Changes to a minibinder against a Streptomyces 4'-phosphopantetheinyl transferase

The target is a 4'-phosphopantetheinyl transferase superfamily protein from Streptomyces.

Target sequence: MRVGRVIDTSPFGAAPLPTAPPKDPEVWAVRGLAGYAPVLDADEHRRAAALRREADREIYVAAHTALRVVIGACLGEDPLAVRFTREDCPGCGGPHGRPALAGTYGRHEAVGPQAHPESDVAPPLHFSLSHTHGLALIALAATPVGVDVEALPGARAVADVAGTLHPDERGFLAQLPAEERPFAFARCWTRKEAYLKGTGEGLGGGGFARTVVGAAAHPLPLPGWTLTDVRVPDGYAAAIAVRD

Starting binder sequence: GEELLEKILSPEEQQKLIDRAVELYKIYVGDDVDEDDVRFLRSVLRKRVGEVPRITAREFIDTAARILAFQSGSGSEEETFEETREELKKVLAE

A model of the two together, with the target as the first chain:
Amino acid sequence: MRVGRVIDTSPFGAAPLPTAPPKDPEVWAVRGLAGYAPVLDADEHRRAAALRREADREIYVAAHTALRVVIGACLGEDPLAVRFTREDCPGCGGPHGRPALAGTYGRHEAVGPQAHPESDVAPPLHFSLSHTHGLALIALAATPVGVDVEALPGARAVADVAGTLHPDERGFLAQLPAEERPFAFARCWTRKEAYLKGTGEGLGGGGFARTVVGAAAHPLPLPGWTLTDVRVPDGYAAAIAVRD
Amino acid sequence: GEELLEKILSPEEQQKLIDRAVELYKIYVGDDVDEDDVRFLRSVLRKRVGEVPRITAREFIDTAARILAFQSGSGSEEETFEETREELKKVLAE
Repeated sequence: MRVGRVIDTSPFGAAPLPTAPPKDPEVWAVRGLAGYAPVLDADEHRRAAALRREADREIYVAAHTALRVVIGACLGEDPLAVRFTREDCPGCGGPHGRPALAGTYGRHEAVGPQAHPESDVAPPLHFSLSHTHGLALIALAATPVGVDVEALPGARAVADVAGTLHPDERGFLAQLPAEERPFAFARCWTRKEAYLKGTGEGLGGGGFARTVVGAAAHPLPLPGWTLTDVRVPDGYAAAIAVRD
Repeated sequence: GEELLEKILSPEEQQKLIDRAVELYKIYVGDDVDEDDVRFLRSVLRKRVGEVPRITAREFIDTAARILAFQSGSGSEEETFEETREELKKVLAE
């Protein structure tokens, strides 16, 4: 039996910041500001203020501060100088696709024409951010990437949401002991979310039910993407999807 | 009240509850809400209504509140479930 691949996280505030865009995928775990002062632009401040719950505001502020700090460190830039944009949605063409870096770092291509061949080539940098109650993840990669983290659902909630999965995945869950279903469901969900975030398709295009990623210990292969579970604290599940 | 929870939902009541659940989801997620996630939520709730003939208010409201608690990632599961349940019950009193 093959053991499923799992990627470890770098804890924000404890692990040393990067000095360059990573060559291999990296995942940062964020639980709080970890001694950093908040670093948000005006729009991010407004979004944080609109959240009703203090805990949601706290994780939002911590996650977006960490995103700016880590990306800023990769680029050698002030965290507030980092600029974000939205890609076009691959489904409808509208301006609500996945968040991306503005400029050459947000492109799918590894290098841009602004770089001198070998010495001026800017390393590609793609990111994905996911947060849930009490935890956020930041994925960085040289190619398009998606990450998702979820707190485990209660057993009752699994019964209500399992219908969102592909029939094969629902059947697998139904065969598990009831106490194992919350984690298997969350594992399946985060794999699908990470993939759909990486492609930019999102949940609304029907791909969530059609895409089979599996709920067992090993994710099923996806053409053109590497899907890997992320090691997170008990009570959560997480996955990363990276374009090959 | 509690007797309203045992009521079989009319198509009009189903639609009002679905619309309110979507509104609550947007409030929980805030300005970052993705319209694809909203469409997904709406489709899941419509499918649930279609799968349960003569669905009661309790069955729908509890299901919707659990789905919202999981999908929104807002607060703890219990906290968001209870808040959503109470908000959806108010639609029945209207």

Everything said here about structures and binding comes from computed predictions, not from measurements.

1. Problem: The starting design is the first baseline. Its loop residue Gly73 forms a backbone-to-backbone hydrogen bond with the target's His133. What does G73Q do? Solution: The change is expected to hurt badly, and the baseline stays. The variant cannot be placed on the target with confidence. Glycine has no side chain and allows unusual backbone angles, so glutamine may crowd the site or disturb the loop shape that supports the bond.

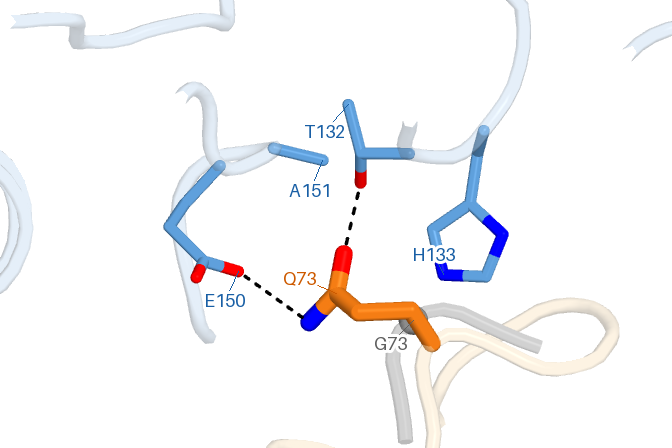
G73Q is shown with target residues Thr132, His133, Glu150 and Ala151, with the old side chain in gray, the new in orange and the target's residues in blue. Throughout, dashed lines are the polar contacts of just the one model drawn; the text counts only contacts that most of the models share.

2. Problem: Thr63, in the binder's fourth helix, lies against the target's Asp160 and hydrogen-bonds to it. How does T63I fare? Solution: This variant is expected to help and becomes the baseline. Ile63 still rests on Asp160, without the hydrogen bond. The binder's Arg48 now also packs against Asp160, while its Asp36 loses a backbone hydrogen bond to the target's Gly204. The longer side chain may fill the space beside the aspartate well enough to outweigh both lost bonds.

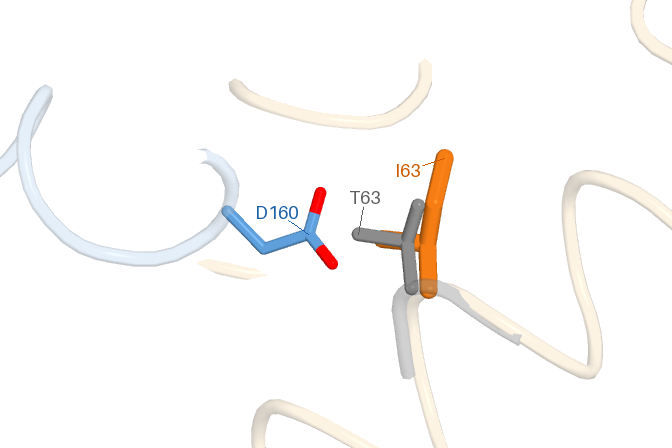
T63I is shown beside the target's Asp160.

3. Problem: Asp36, in the binder's third helix, rests against Gly204 in a target loop. What follows from D36A? Solution: Little difference is expected, so the baseline keeps Asp36. Alanine only grazes the target's Leu203 and Gly204. Since both the charge and most of the contact can go, this side chain probably contributes little.

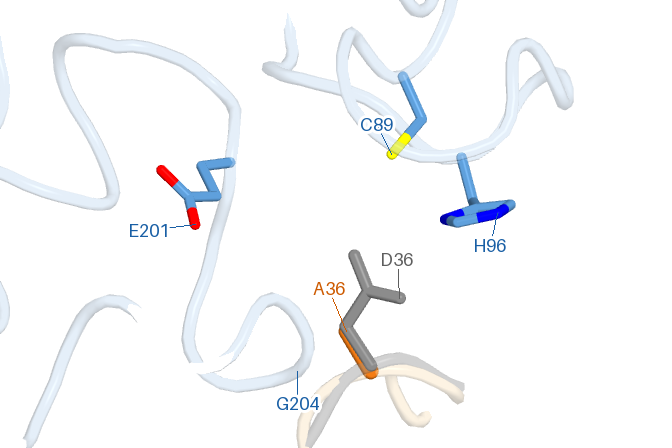
D36A is shown with target residues Cys89, His96, Glu201 and Gly204.

4. Problem: Arg66, in the binder's fourth helix, forms a salt bridge with the target's Asp160 and lies against Ala157 and the similarly charged Arg156. What is the effect of R66Y? Solution: It is expected to hurt severely and is dropped. No reliable arrangement of the complex emerges. Tyrosine removes the possible repulsion from Arg156, but it cannot form the salt bridge, and its rigid ring may fit poorly where a flexible chain lay.

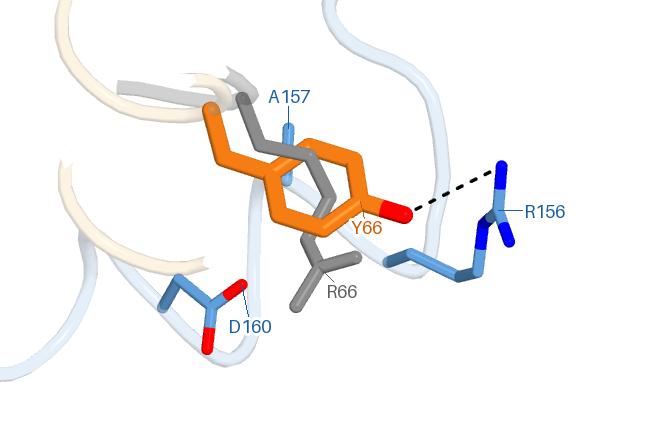
R66Y is shown with target residues Arg156, Ala157 and Asp160.

5. Problem: Phe70, also in the binder's fourth helix, nestles among the target's Glu150, Pro153, Phe185 and Trp189. How does F70H compare? Solution: The variant is expected to hurt a great deal, leaving the baseline in place. The binder is modelled in a different pose, with His70 against the target's Gly163 and Thr164. Histidine is aromatic but smaller and more polar, so it probably cannot replace phenylalanine in this largely nonpolar pocket.

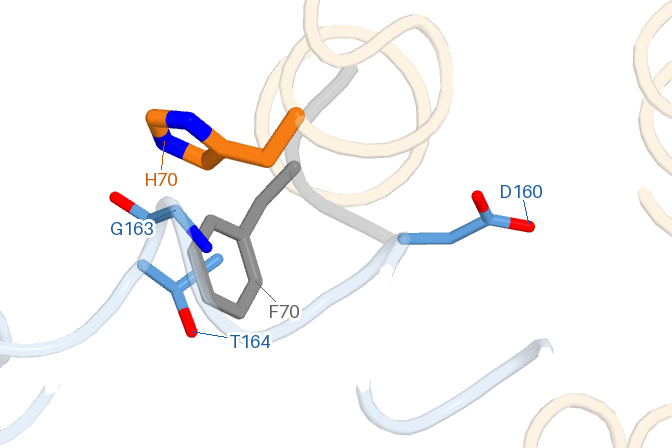
F70H is shown with target residues Asp160, Gly163 and Thr164, the earlier binder being superimposed on the variant.

6. Problem: The binder's loop residue Ser76 makes only glancing contact with the target's His133. What happens with S76D? Solution: The change is expected to hurt heavily, and serine stays. The prediction finds no convincing placement for the binder. The faint original contact does not explain this, though a negative charge may be unwelcome in a loop that passes the target's Asp56.

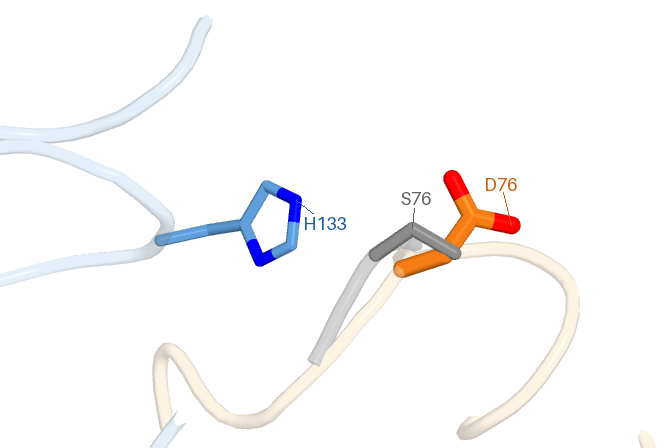
S76D is shown beside the target's His133.

7. Problem: Val29, in the binder's second helix, just brushes the target's Leu51. What does V29F bring? Solution: Phenylalanine is expected to hurt greatly and is not kept. The binder's position on the target becomes uncertain. Although both side chains are hydrophobic, the ring is much bulkier and may lack room, either against the target or within the binder.

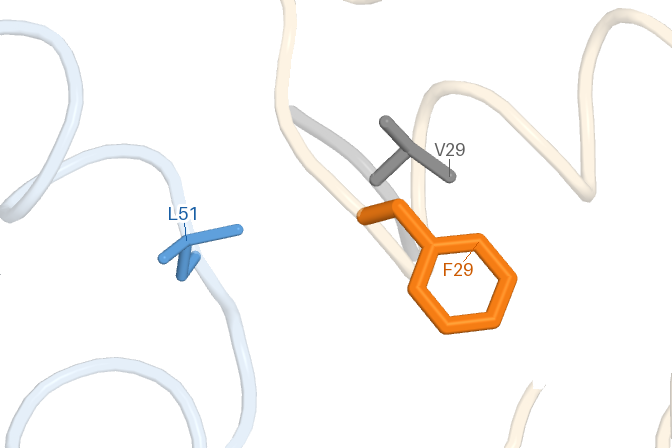
V29F is shown beside the target's Leu51.

8. Problem: Glu83, in the binder's fifth helix, forms salt bridges with the target's Arg52 and Arg53. How does E83D turn out? Solution: It is expected to hurt by a wide margin, so Glu83 remains. The variant yields no trustworthy model of the complex. Aspartate has the same charge but is one carbon shorter, which may leave it unable to reach both arginines. It is also less favorable in a helix.

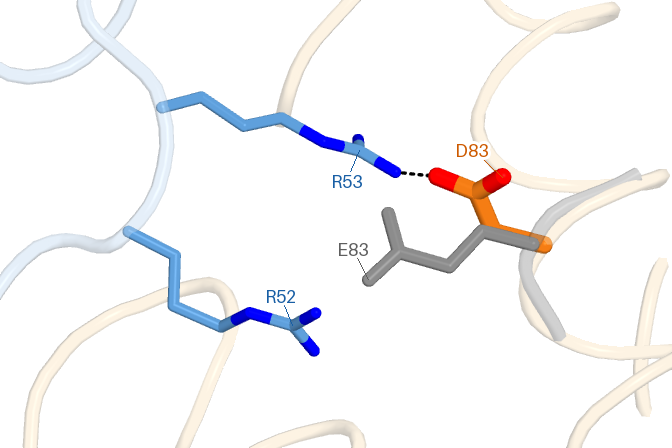
E83D is shown with the target's Arg52 and Arg53.

9. Problem: The baseline's Gly73 bonds through its backbone to that of the target's His133. What does the nonpolar change G73L do? Solution: Leucine is expected to hurt badly and is discarded. Again the binder has no dependable placement. With a polar and a nonpolar replacement faring alike, the likely issue is space or backbone shape rather than polarity.

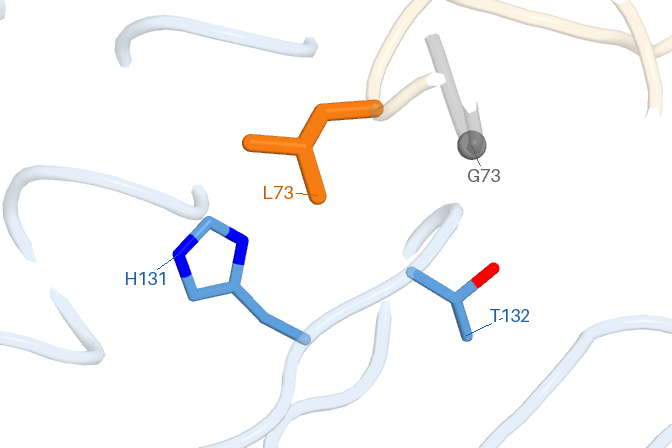
G73L is shown with the target's His131 and Thr132.

10. Problem: Thr80, in the binder's fifth helix, hydrogen-bonds to the target's Arg53. What is the result of T80V? Solution: Predicted binding is about the same, and the baseline keeps threonine. Valine, similar in shape but lacking a hydroxyl, scarcely meets Arg53, and the binder's Ser74 loses a backbone hydrogen bond to that arginine too. These bonds seem dispensable, perhaps because the binder's Glu83 still holds Arg53.

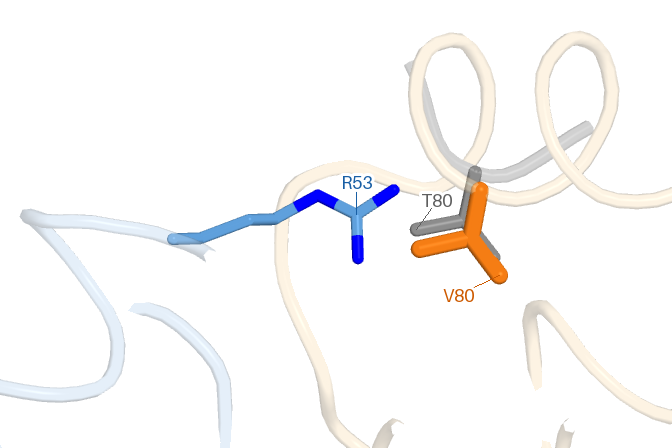
T80V is shown beside the target's Arg53.

11. Problem: The baseline's Ile63 sits against the target's Asp160. How does I63V, which removes one carbon, fare? Solution: This change is expected to hurt severely, and isoleucine stays. Val63 still touches Asp160, but the binder's Ile67 no longer does. Elsewhere, the binder's Asp32 gains contact with the target's Arg47, and its Asp36 regains the backbone bond to the target's Gly204. Valine may fall between two workable options, lacking both threonine's hydrogen bond and isoleucine's reach, though the contacts do not fully explain so large a loss.

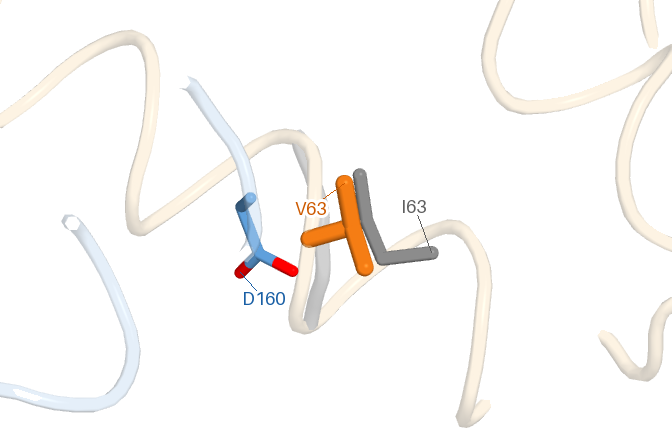
I63V is shown beside the target's Asp160.

12. Problem: Thr84, in the binder's fifth helix, has no consistent contact with the target. What does T84A do? Solution: Alanine is expected to hurt a great deal and is not carried forward. The complex is no longer predicted with confidence. Interface contacts offer no explanation. Thr84 may help position its helix within the binder, but that is conjecture.

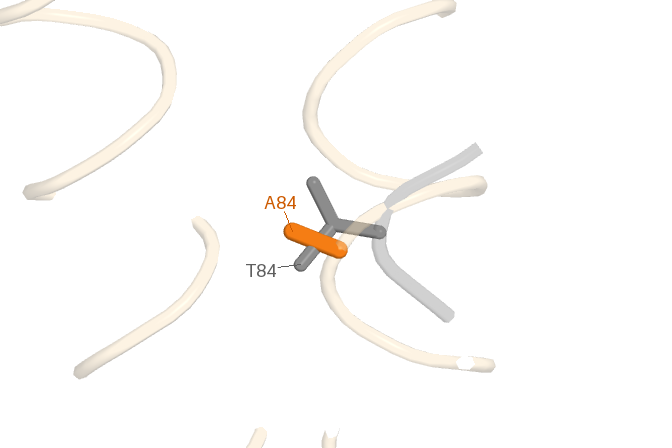
T84A is shown with no target residue near enough to be drawn.

13. Problem: The binder's loop residue Asp34 only skims the target's His96. What is the effect of D34E? Solution: Glutamate is expected to help, and this variant, which also carries T63I, becomes the baseline. Glu34 forms a salt bridge with Arg86 on a target strand. The extra carbon probably lets the same negative charge reach a partner that aspartate could not.

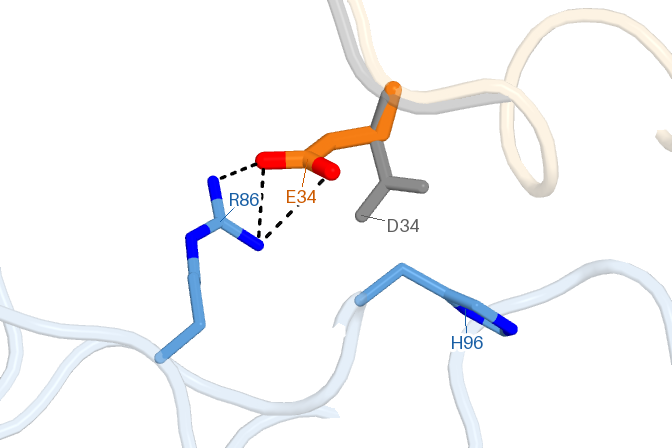
D34E is shown with the target's Arg86 and His96.

14. Problem: Asp31, in the same binder loop, lies against the target's Arg47 and hydrogen-bonds to it through the backbone. How does D31P compare? Solution: The change is expected to help and joins the baseline. Pro31 keeps both interactions and adds contact with the target's Ala50. Elsewhere, the binder's Ser76 settles against the target's His133, and the binder's Lys47 is no longer close to the like charge of the target's Arg170. A backbone bond needs no acidic side chain, and proline may stiffen the loop while offering Ala50 a nonpolar surface.

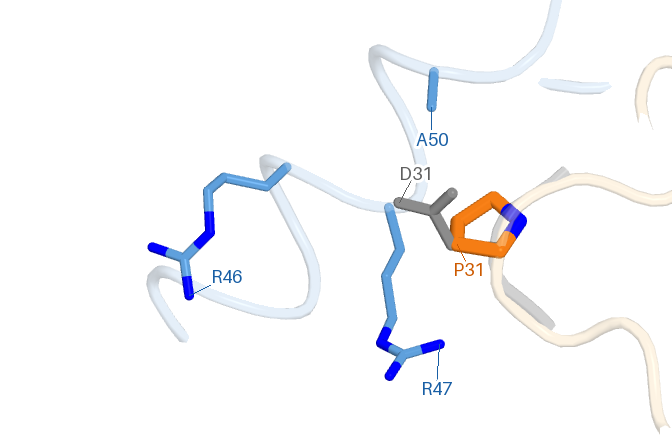
D31P is shown with target residues Arg46, Arg47 and Ala50.

15. Problem: In this baseline, the binder's Ser76 rests on the target's His133. What follows from S76T? Solution: It is expected neither to help nor to hurt appreciably, so serine is retained. Thr76 lies against His133 as serine did. Together with S76D, tried on an earlier baseline, this suggests that the position accepts a small neutral side chain more readily than an acidic one.

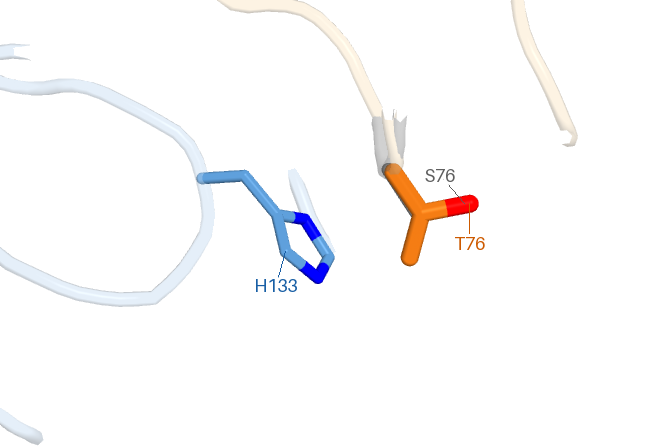
S76T is shown beside the target's His133.

16. Problem: Gln71, in the binder's fourth helix, leans on the target's Trp189. What does Q71M do? Solution: The expected effect is roughly neutral, and the baseline is unchanged. Met71 also leans on Trp189. The binder's Gly75 gains a backbone hydrogen bond to the target's His133, while the binder's Ile67 and Glu77 lose contact with the target's Val161 and Pro153, respectively. Either long side chain seems able to cover the tryptophan, and the other shifts may cancel out.

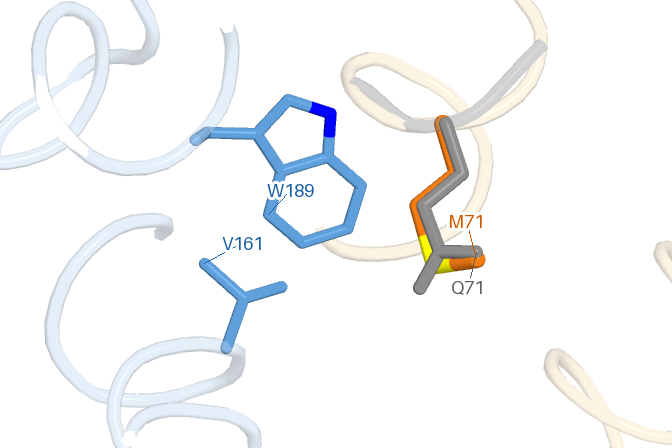
Q71M is shown with the target's Val161 and Trp189.

The best design is variant 14, D31P + D34E + T63I. It is predicted to bind far better than the starting design, with a confidently modelled interface.

Final binder sequence: GEELLEKILSPEEQQKLIDRAVELYKIYVGPDVEEDDVRFLRSVLRKRVGEVPRITAREFIDIAARILAFQSGSGSEEETFEETREELKKVLAE

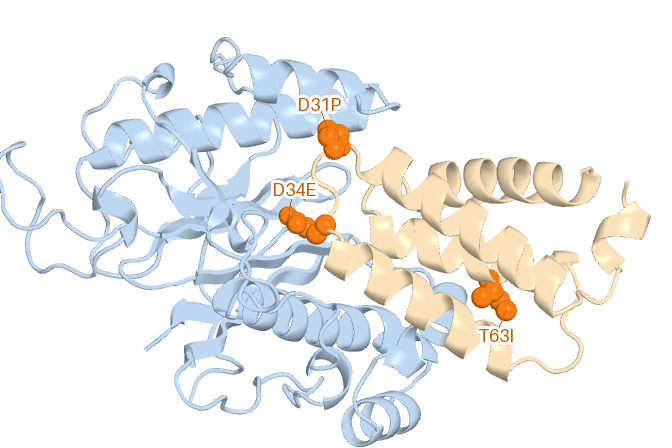
The whole final complex is shown with the target in pale blue, the binder in pale orange and the side chains that differ from the start as orange spheres.

The predictions favor a binder with a nonpolar center. Its Phe70 sits among the target's Pro153, Val161, Phe185 and Trp189, and its Phe40, which was not varied, covers the target's Thr164, Trp189, Leu203 and Phe208. Around the target's Asp160, the models favor salt bridges from the binder's Arg48 and Arg66, along with isoleucine at position 63.

For the target's arginines, the predictions favor acidic side chains with enough reach: the binder's Glu83 for Arg52 and Arg53, and its Glu34 for Arg86. The binder's Asp32 pairs with the target's Arg47, beside a favored proline at binder position 31. The loop passing the target's His133 does best with glycine at 73 and serine or threonine at 76. Binder positions 36, 71 and 80 each tolerate the one replacement tried.

The predictions argue against adding a side chain at binder position 73, a bulky ring at 29, tyrosine at 66, histidine at 70 or a negative charge at 76. They also disfavor shortening Ile63 or Glu83, and trimming Thr84 to alanine, even though that residue has no steady contact with the target.